# Designing a nanobody against a TonB family protein

The target is a TonB family C-terminal domain-containing protein from Hymenobacter arizonensis.

Target sequence: MPQRSDGGGKGVDTKKVYDIVELMPALPNGNGGQAISTAIQQALVLPNGEKAEGRAQVEFVVDRKGRVRDVKVLQAPSPGVGKALLAAVAKLPHFTPGMQNGETTNVRIRPFVLLAPPR

Starting nanobody, numbered sequentially along the chain: QVQLQESGGGLVQPGGSLTLSCAASGYTFNIDIMGWFRQAPGKENEGVAAISVNTGSTTYADSVKGRFTISRDNAKDTVYLRMNSLKPEDTAIYYCASIVYDDASMTSKLYWGQGTQVTVSS

Structure prediction before any mutation:
């Protein structure tokens, strides 16, 4: 088990954006990374009612107050689906922020989002 | 209820390679993420690499990108960290970690292995 070197916030850099922390950001009433992906999928409104297939991926930072910032689309089948993904992320509630060494952290996450069930 | 057992640490020259493995046992059904942290003397614990069990998505710390690769075998209870181009600053105790979500409480729990020493020195 790793040792804590001190208390009082010296265990994290509050301006750094971490990729991996001991407790990753989570949605309220959510089940980890799956809950995040499901919430984005459920908020997604596809252009013209069309069905898209496969997986998309978004990236964003969850800050120390649980707010989303710096949203990017990493993979999407079209620009229209990408725009819909950005809008879906904007609808998410505030997260429980990530934690490292007893302190809140800024954390970058990259959830995948299913656009349709695999055939 | 999850036990983690690391192996593969040791002494290696700068520029060398090592592969760490971590076998999970016990109630592994609800493991969400497996990954590696490291702690050098006098430094804070640092996340190194992680893999999502459900999606296969991988994440790396900036300091190891392009040099380290995390993977999971088909049994899904063992993860590996392939470390190439090792540097003296990679010297640390490497801990396997497992994040398990409990749907009923909607909380996560972090389990640690005992750690394995990696020393990069000529």
């Amino acid at each position: 088990m790793p040792q804590r070197s001190d208390g009082g916030g010296k265990g994290v850099d509050t301006k750094k954006v971490y990729d991996i922390v001991e407790l990753m950001p989570a949605l309220p009433n959510g089940n980890g990374g799956q809950a995040i992906s499901t919430a984005i999928q459920q908020a997604l409104v596809l252009p013209n009612g069309e069905k898209a297939e496969g997986r998309a991926q978004v990236e964003f930072v969850v800050d120390r107050k649980g707010r989303v910032r710096d949203v990017k689309v990493l993979q999407a089948p079209s620009p229209g689906v990408g725009k819909a993904l950005l809008a879906a992320v904007a609808k998410l509630p505030h997260f429980t922020p990530g934690m490292q060494n007893g302190e809140t952290t800024n954390v970058r996450i990259r959830p995948f989002v299913l656009l349709a069930p695999p055939r | 209820q999850v036990q983690l057992q690391e192996s593969g640490g040791g002494l290696v020259q700068p520029g060398g390679s090592l592969t760490l493995s971590c076998a999970a046992s016990g109630y592994t059904f609800n493991i969400d993420i497996m990954g590696w942290f490291r702690q050098a003397p006098g430094k804070e614990n640092e996340g190194v690499a992680a893999i999502s069990v459900n999606t296969g998505s991988t994440t790396y710390a900036d300091s190891v990108k392009g040099r380290f690769t995390i993977s999971r075998d088909n049994a899904k209870d063992t993860v590996y960290l392939r470390m190439n181009s090792l540097k003296p600053e990679d010297t640390a105790i490497y801990y396997c970690a497992s994040i398990v979500y409990d749907d009923a409480s909607m909380t996560s729990k972090l389990y640690w292995g005992q750690g394995t020493q990696v020393t990069v020195s000529s």

Every structure and outcome we discuss is a computer prediction, and none comes from an experiment.

## CDR3 and the target's Glu22

In round 1, the nanobody gets glycine in place of Tyr101 and tyrosine in place of Leu110, both in CDR3. The original residues rest against the target's Asn31 and Glu22, respectively. Predicted affinity decreases sharply. No reliable pose emerges, so we can only suspect that removing one ring costs packing or that adding another crowds the interface.

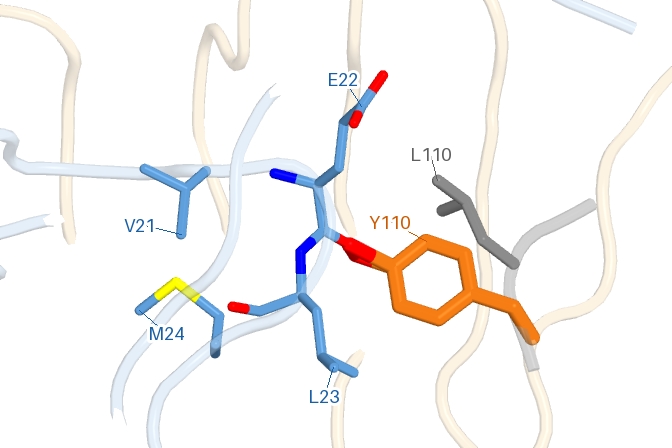
Tyrosine in place of Leu110 near the target's Val21 to Met24, with the old side chain gray, the new one orange and target residues blue. Only one of the repeated predictions is pictured each time, with dashes for its possible hydrogen bonds; only those that persist from model to model count as bonds in the text.

## CDR2 and its neighbors

Round 2 puts threonine in place of Ile31 in CDR1, and serine in place of Thr55 in CDR2. Ile31 has no lasting contact, while Thr55 grazes the target's Arg55 and Phe112. Predicted binding is improved, and we keep both mutations. Thr31 stays clear of the target, but the backbone of Ser55 hydrogen-bonds to the target's Arg55. A smaller side chain may let the loop settle, although either mutation could be responsible.

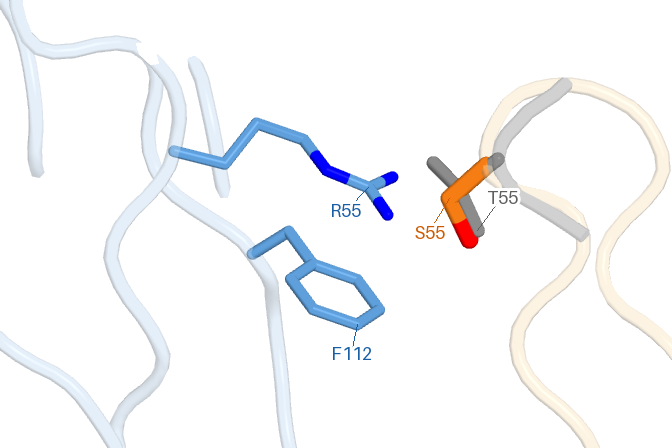
Serine in place of Thr55, beside the target's Arg55 and Phe112.

For round 3, we have valine in place of Thr59 in CDR2 and glutamine in place of Ser105 in CDR3. Thr59 lies against the target's Asp19 and Ile20, and Ser105 has no regular partner. The pair is predicted to weaken binding, and we set it aside. Val59 keeps the same neighbors, and Gln105 finds none. The nanobody's Asn54 gains a hydrogen bond to the target's Gln34, but its Ala50 and Ser57 leave the target's Ile20 and Phe112, which may cost more.

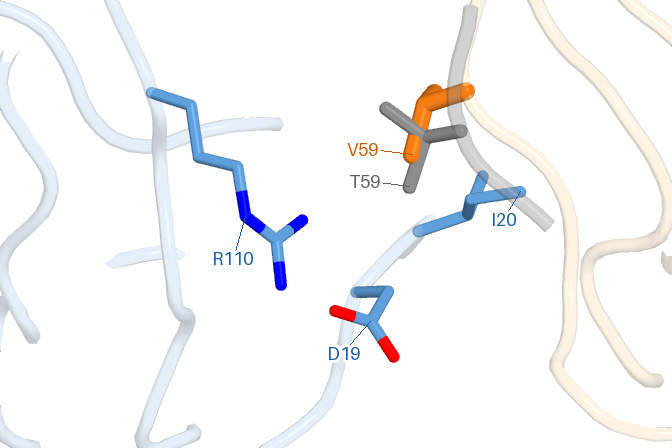
Valine in place of Thr59, with the target's Asp19, Ile20 and Arg110.

## Along the target's Glu22 to Ala26

Round 4 tries leucine in place of Ile33 in CDR1 and valine in place of Leu110. The existing side chains press on the target's Met24 and Glu22, respectively. Against the best design so far, from round 2, predicted affinity decreases. Val110 still meets Glu22, but Leu33 only brushes Met24. Looser hydrophobic packing may be the reason, despite a new hydrogen bond from the nanobody's Tyr101 to the target's Gly30 backbone.

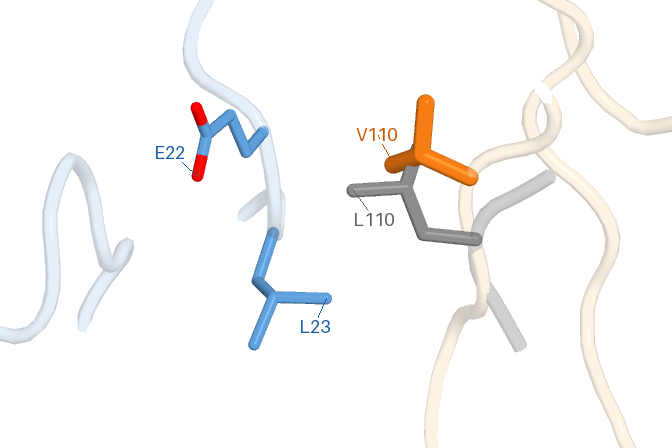
Valine in place of Leu110, next to the target's Glu22 and Leu23.

Round 5 brings glycine in place of Ala104, which makes no stable contact, and threonine in place of Leu110, at the target's Glu22. This is expected to enhance affinity, and both mutations carry forward. Thr110 hydrogen-bonds to the Glu22 backbone, while Gly104 skims the target's Gly30. The nanobody's Ile99 now meets the target's Met24, and Tyr101 bonds to the target's Pro25 backbone, although some packing elsewhere is lost. Threonine is shaped like valine but has a hydroxyl, which plausibly suits this exposed backbone. Glycine's flexibility may help too.

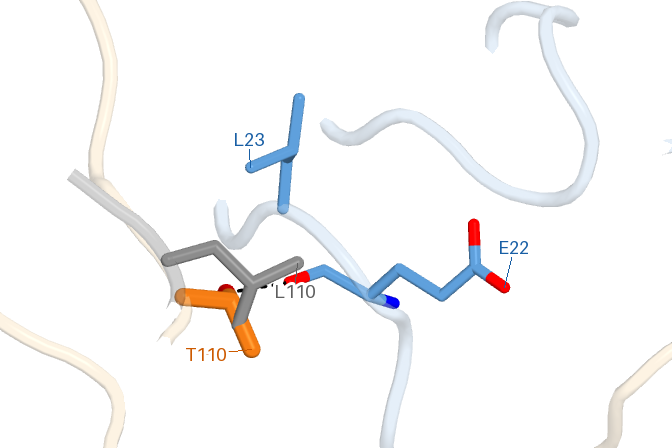
Threonine in place of Leu110, alongside the target's Glu22 and Leu23.

In round 6, we see glutamine in place of Ser105 and proline in place of Ser108, both in CDR3. Ser105 lightly touches the target's Gly30, and Ser108 hydrogen-bonds to the target's Met24 backbone. Relative to round 5, predicted binding is reduced. Gln105 has no lasting contact, and Pro108 rests on the target's Ala26 without a hydroxyl to offer. The nanobody's Ile99 and Met106 also lose contacts, suggesting that the loop sits less well.

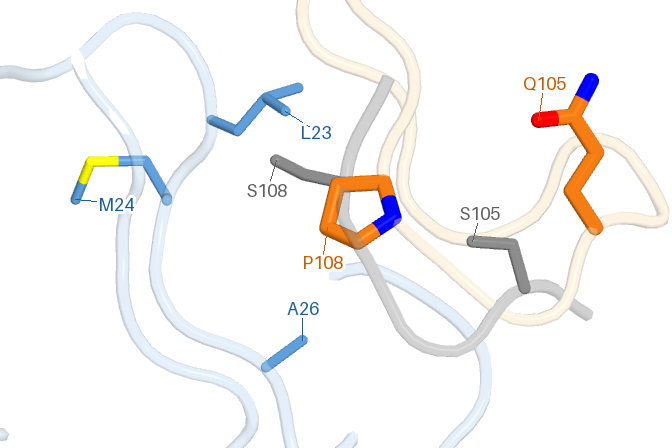
Proline in place of Ser108 and glutamine in place of Ser105, near the target's Leu23, Met24 and Ala26.

Round 7 places serine in place of Asp32 in CDR1, which lies against the target's Gly33, and alanine in place of Ser108, the partner of the target's Met24 backbone. The combination is predicted to be very harmful. There is no trustworthy pose to inspect. Alanine is serine without its hydroxyl, so the missing hydrogen bond is a natural suspect, but losing Asp32 could matter as well.

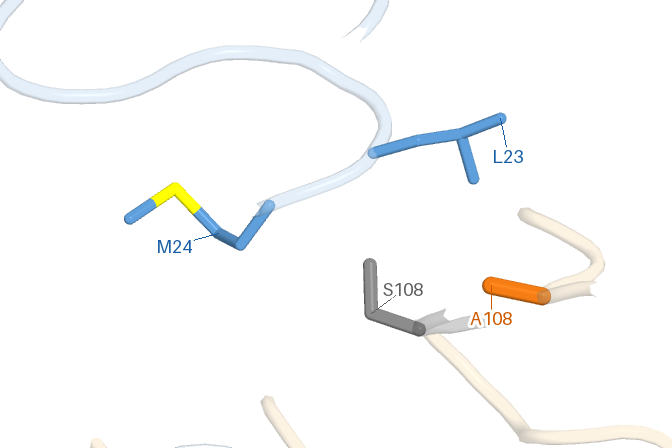
Alanine in place of Ser108, by the target's Leu23 and Met24.

## Around the target's Pro25 to Gln34 loop

Round 8 has threonine in place of Tyr101 and tryptophan in place of Thr107. Tyr101 bonds to the target's Pro25 backbone and covers its Ala26, Gly32 and Gly33, while Thr107 only grazes the target's Ala26 and Thr96. Predicted affinity decreases greatly. Trp107 leans on Thr96, and Thr101 contacts the target's Asn31 and Gly32, bonding to the Asn31 backbone. Threonine seems too short to span the loop as tyrosine does, and the bulky tryptophan may add strain.

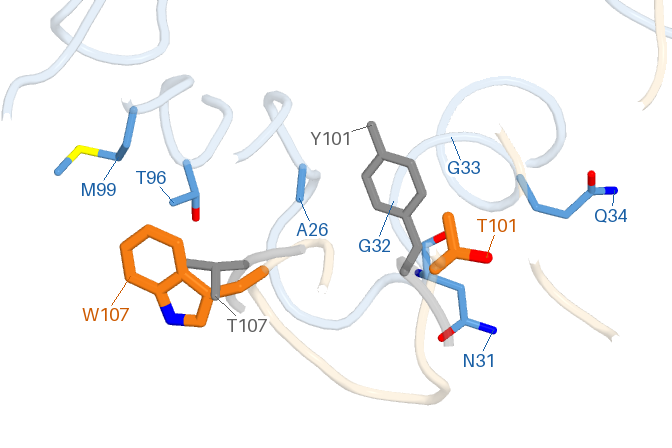
Threonine in place of Tyr101 and tryptophan in place of Thr107, with the target's Ala26, Asn31 to Gln34, Thr96 and Met99.

Round 9 moves to CDR2, with glutamine in place of Asn54 and glycine in place of Ser57. These residues just reach the target's Gln34 and Phe112, respectively. Predicted binding is essentially unchanged, so we stay with round 5. The longer Gln54 settles against Gln34, while Gly57 loses touch with the target. Perhaps these peripheral contacts matter little, or the changes cancel.

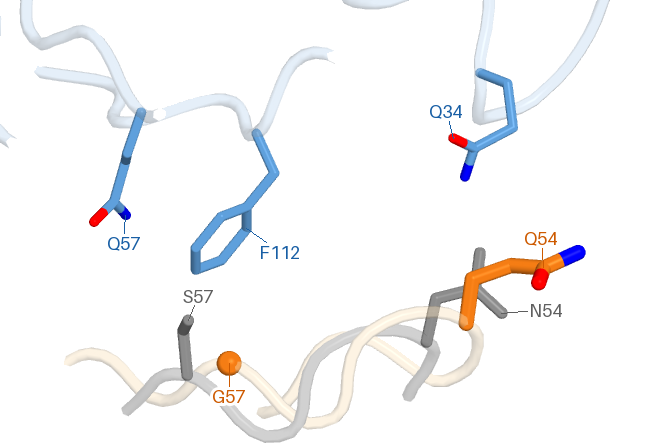
Glutamine in place of Asn54 and glycine in place of Ser57, near the target's Gln34, Gln57 and Phe112.

In round 10, the mutations are glutamine in place of Asp32, at the target's Gly33, and methionine in place of Ile99, the CDR3 residue at the target's Met24. They are expected to reduce affinity severely. Met99 still meets Met24, but Gln32 only skims the target's Gly32, and the pose shifts. The nanobody's Tyr101 loses its hold on the target's Pro25, Ala26 and Gly33. The longer side chains may be pushing the loops out of alignment.

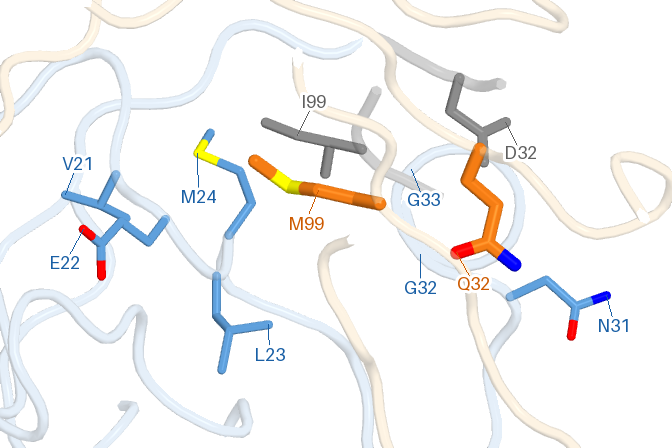
Methionine in place of Ile99 and glutamine in place of Asp32, with the target's Val21 to Met24 and Asn31 to Gly33.

Round 11 uses threonine in place of Ser55, now resting on the target's Phe112, and tryptophan in place of Tyr101, the partner of the target's Pro25. Predicted binding is reduced. Thr55 keeps the Phe112 contact and bonds through its backbone to the target's Arg55, so that bond does not require serine. Trp101 lies over the target's Gly30 to Gly32 without bonding to Pro25, and the nanobody's Ile99 and Met106 lose contacts. Apparently a large ring alone cannot replace tyrosine.

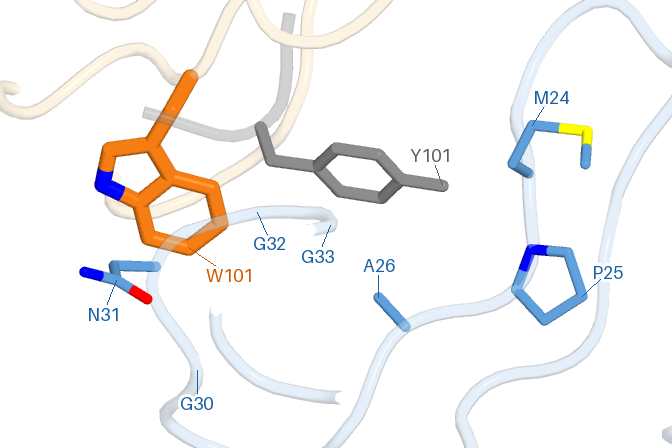
Tryptophan in place of Tyr101, beside the target's Met24 to Ala26 and Gly30 to Gly33.

With round 12 come serine in place of Met106 and phenylalanine in place of Ser108. Met106 packs against the target's Pro28 and bonds through its backbone to the target's Thr96, while Ser108 holds the target's Met24 backbone. This pair is predicted to be harmful. Ser106 retains only the Pro28 contact, and Phe108 covers the target's Pro25 and Ala26. The nanobody's Tyr101 switches its bond from Pro25 to the target's Gly30. Added hydrophobic surface seems a poor trade for the original hydrogen bonds.

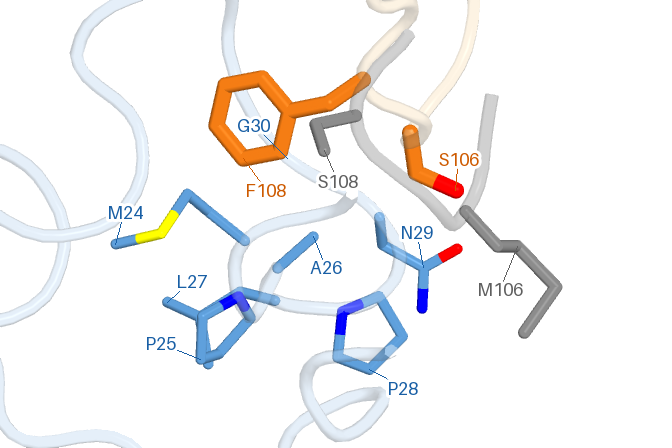
Serine in place of Met106 and phenylalanine in place of Ser108, along the target's Met24 to Gly30.

## CDR2 and the target's Phe112

Round 13 introduces valine in place of Ile33, which now only brushes the target's Met24, and asparagine in place of Ser55, at the target's Phe112. Predicted affinity decreases by a wide margin. Asn55 still meets Phe112, Val33 loses contact, and the nanobody's Tyr101 leaves the target's Pro25 and Ala26. Ile33 may help support CDR3, but the local contacts do not explain so large an effect.

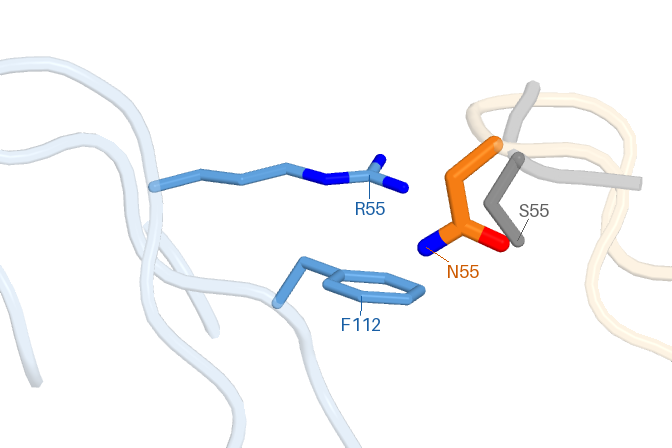
Asparagine in place of Ser55, near the target's Arg55 and Phe112.

## CDR3 across the target's backbone

Round 14 gives us lysine in place of Thr107, which grazes the target's Ala26 and Thr96, and lysine in place of Thr110, which bonds to the target's Glu22 backbone. These mutations are predicted to weaken binding. Lys110 preserves that bond, while Lys107 finds no partner. The nanobody's Val100 and Asp102 gain contacts, but Tyr101 loses its Pro25 bond and Met106 leaves the target's Pro28 and Thr96. Keeping the bond at 110 seems insufficient when the rest of the loop rearranges.

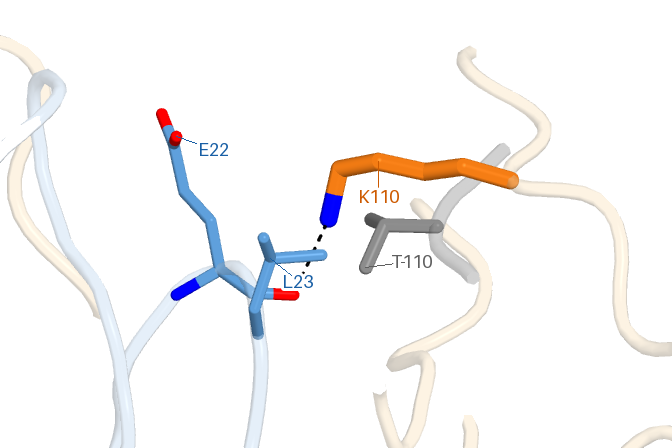
Lysine in place of Thr110, next to the target's Glu22 and Leu23.

In round 15, we have leucine in place of Tyr101, which spans the target's loop from Pro25 to Gly33, and leucine in place of Gly104, close to the target's Gly30. Predicted binding is reduced. Leu101 keeps only the Gly33 contact, and Leu104 makes no stable contact. Leucine lacks tyrosine's reach and hydroxyl, and it may also restrict a turn that glycine allows.

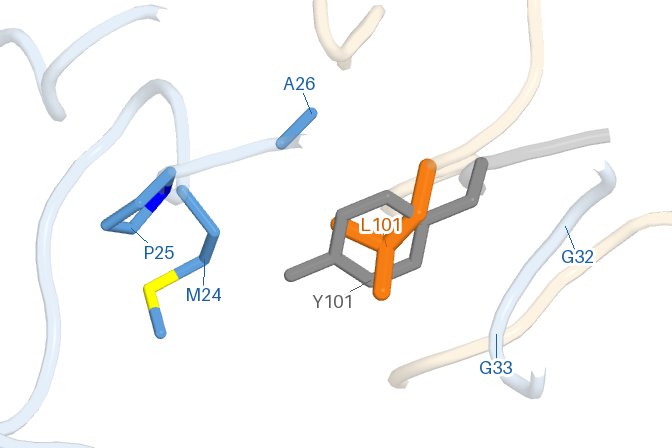
Leucine in place of Tyr101, with the target's Met24 to Ala26, Gly32 and Gly33.

## The target's Asp19, Ile20 and Gly30

Round 16 applies the round 3 pair to the best design so far, from round 5: valine in place of Thr59 and glutamine in place of Ser105. Thr59 rests on the target's Asp19 and Ile20, and Ser105 skims its Gly30. Predicted affinity increases, and we keep both. Val59 has the same neighbors, and Gln105 lightly touches the target's Leu27, Asn29 and Gly30. Valine may suit the hydrophobic Ile20, though these modest contacts do not fully explain the gain. The background now includes Gly104 and Thr110, so the same mutations can have opposite predicted effects in different settings.

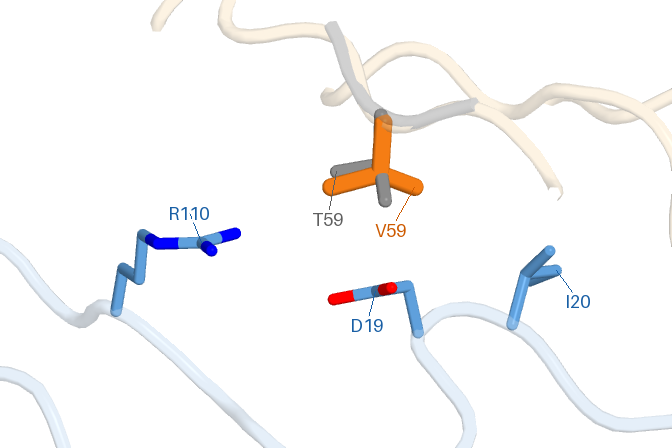
Valine in place of Thr59, beside the target's Asp19, Ile20 and Arg110.

## The whole interface

The best design overall comes from round 16, carrying Thr31, Ser55, Val59, Gly104, Gln105 and Thr110. Its interface is modelled with confidence, and its predicted binding is greatly improved over the start.

Final nanobody sequence: QVQLQESGGGLVQPGGSLTLSCAASGYTFNTDIMGWFRQAPGKENEGVAAISVNSGSTVYADSVKGRFTISRDNAKDTVYLRMNSLKPEDTAIYYCASIVYDDGQMTSKTYWGQGTQVTVSS

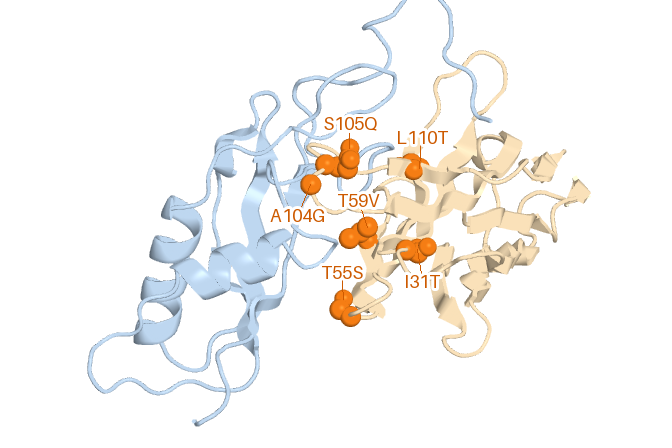
The final complex, with the target pale blue, the nanobody pale orange and side chains that differ from the start shown as orange spheres.

So what does this target want? Mutations came in pairs, so preferences at single positions are inferences. The predictions favor a CDR3 that hydrogen-bonds to the target's exposed backbone: threonine at 110 for Glu22, serine at 108 for Met24, and tyrosine at 101 for Pro25, with its ring across the neighboring loop. Glycine at 104 bonds backbone to backbone with the target's Gly30, and the nanobody's Asp103 bonds to the target's Gly32 backbone.

Around these bonds, the models favor hydrophobic packing, with the nanobody's Ile99, Met106 and Val59 on the target's Met24, Pro28 and Ile20, respectively, and a small Ser55 at the target's Phe112. The nanobody's framework residues Phe37, Gln39, Glu44, Asn45, Tyr95 and Trp112 also carry the interface, mainly at the target's N-terminus and Ile20 to Glu22, though none is varied here.

The predictions argue against replacing the nanobody's Tyr101, removing the hydroxyl at 108, altering Asp32 or Ile33, or putting long or bulky side chains at 107 and 110. Above all, they favor keeping CDR3 seated along the target's backbone, because new contacts elsewhere do not appear to repay that loss.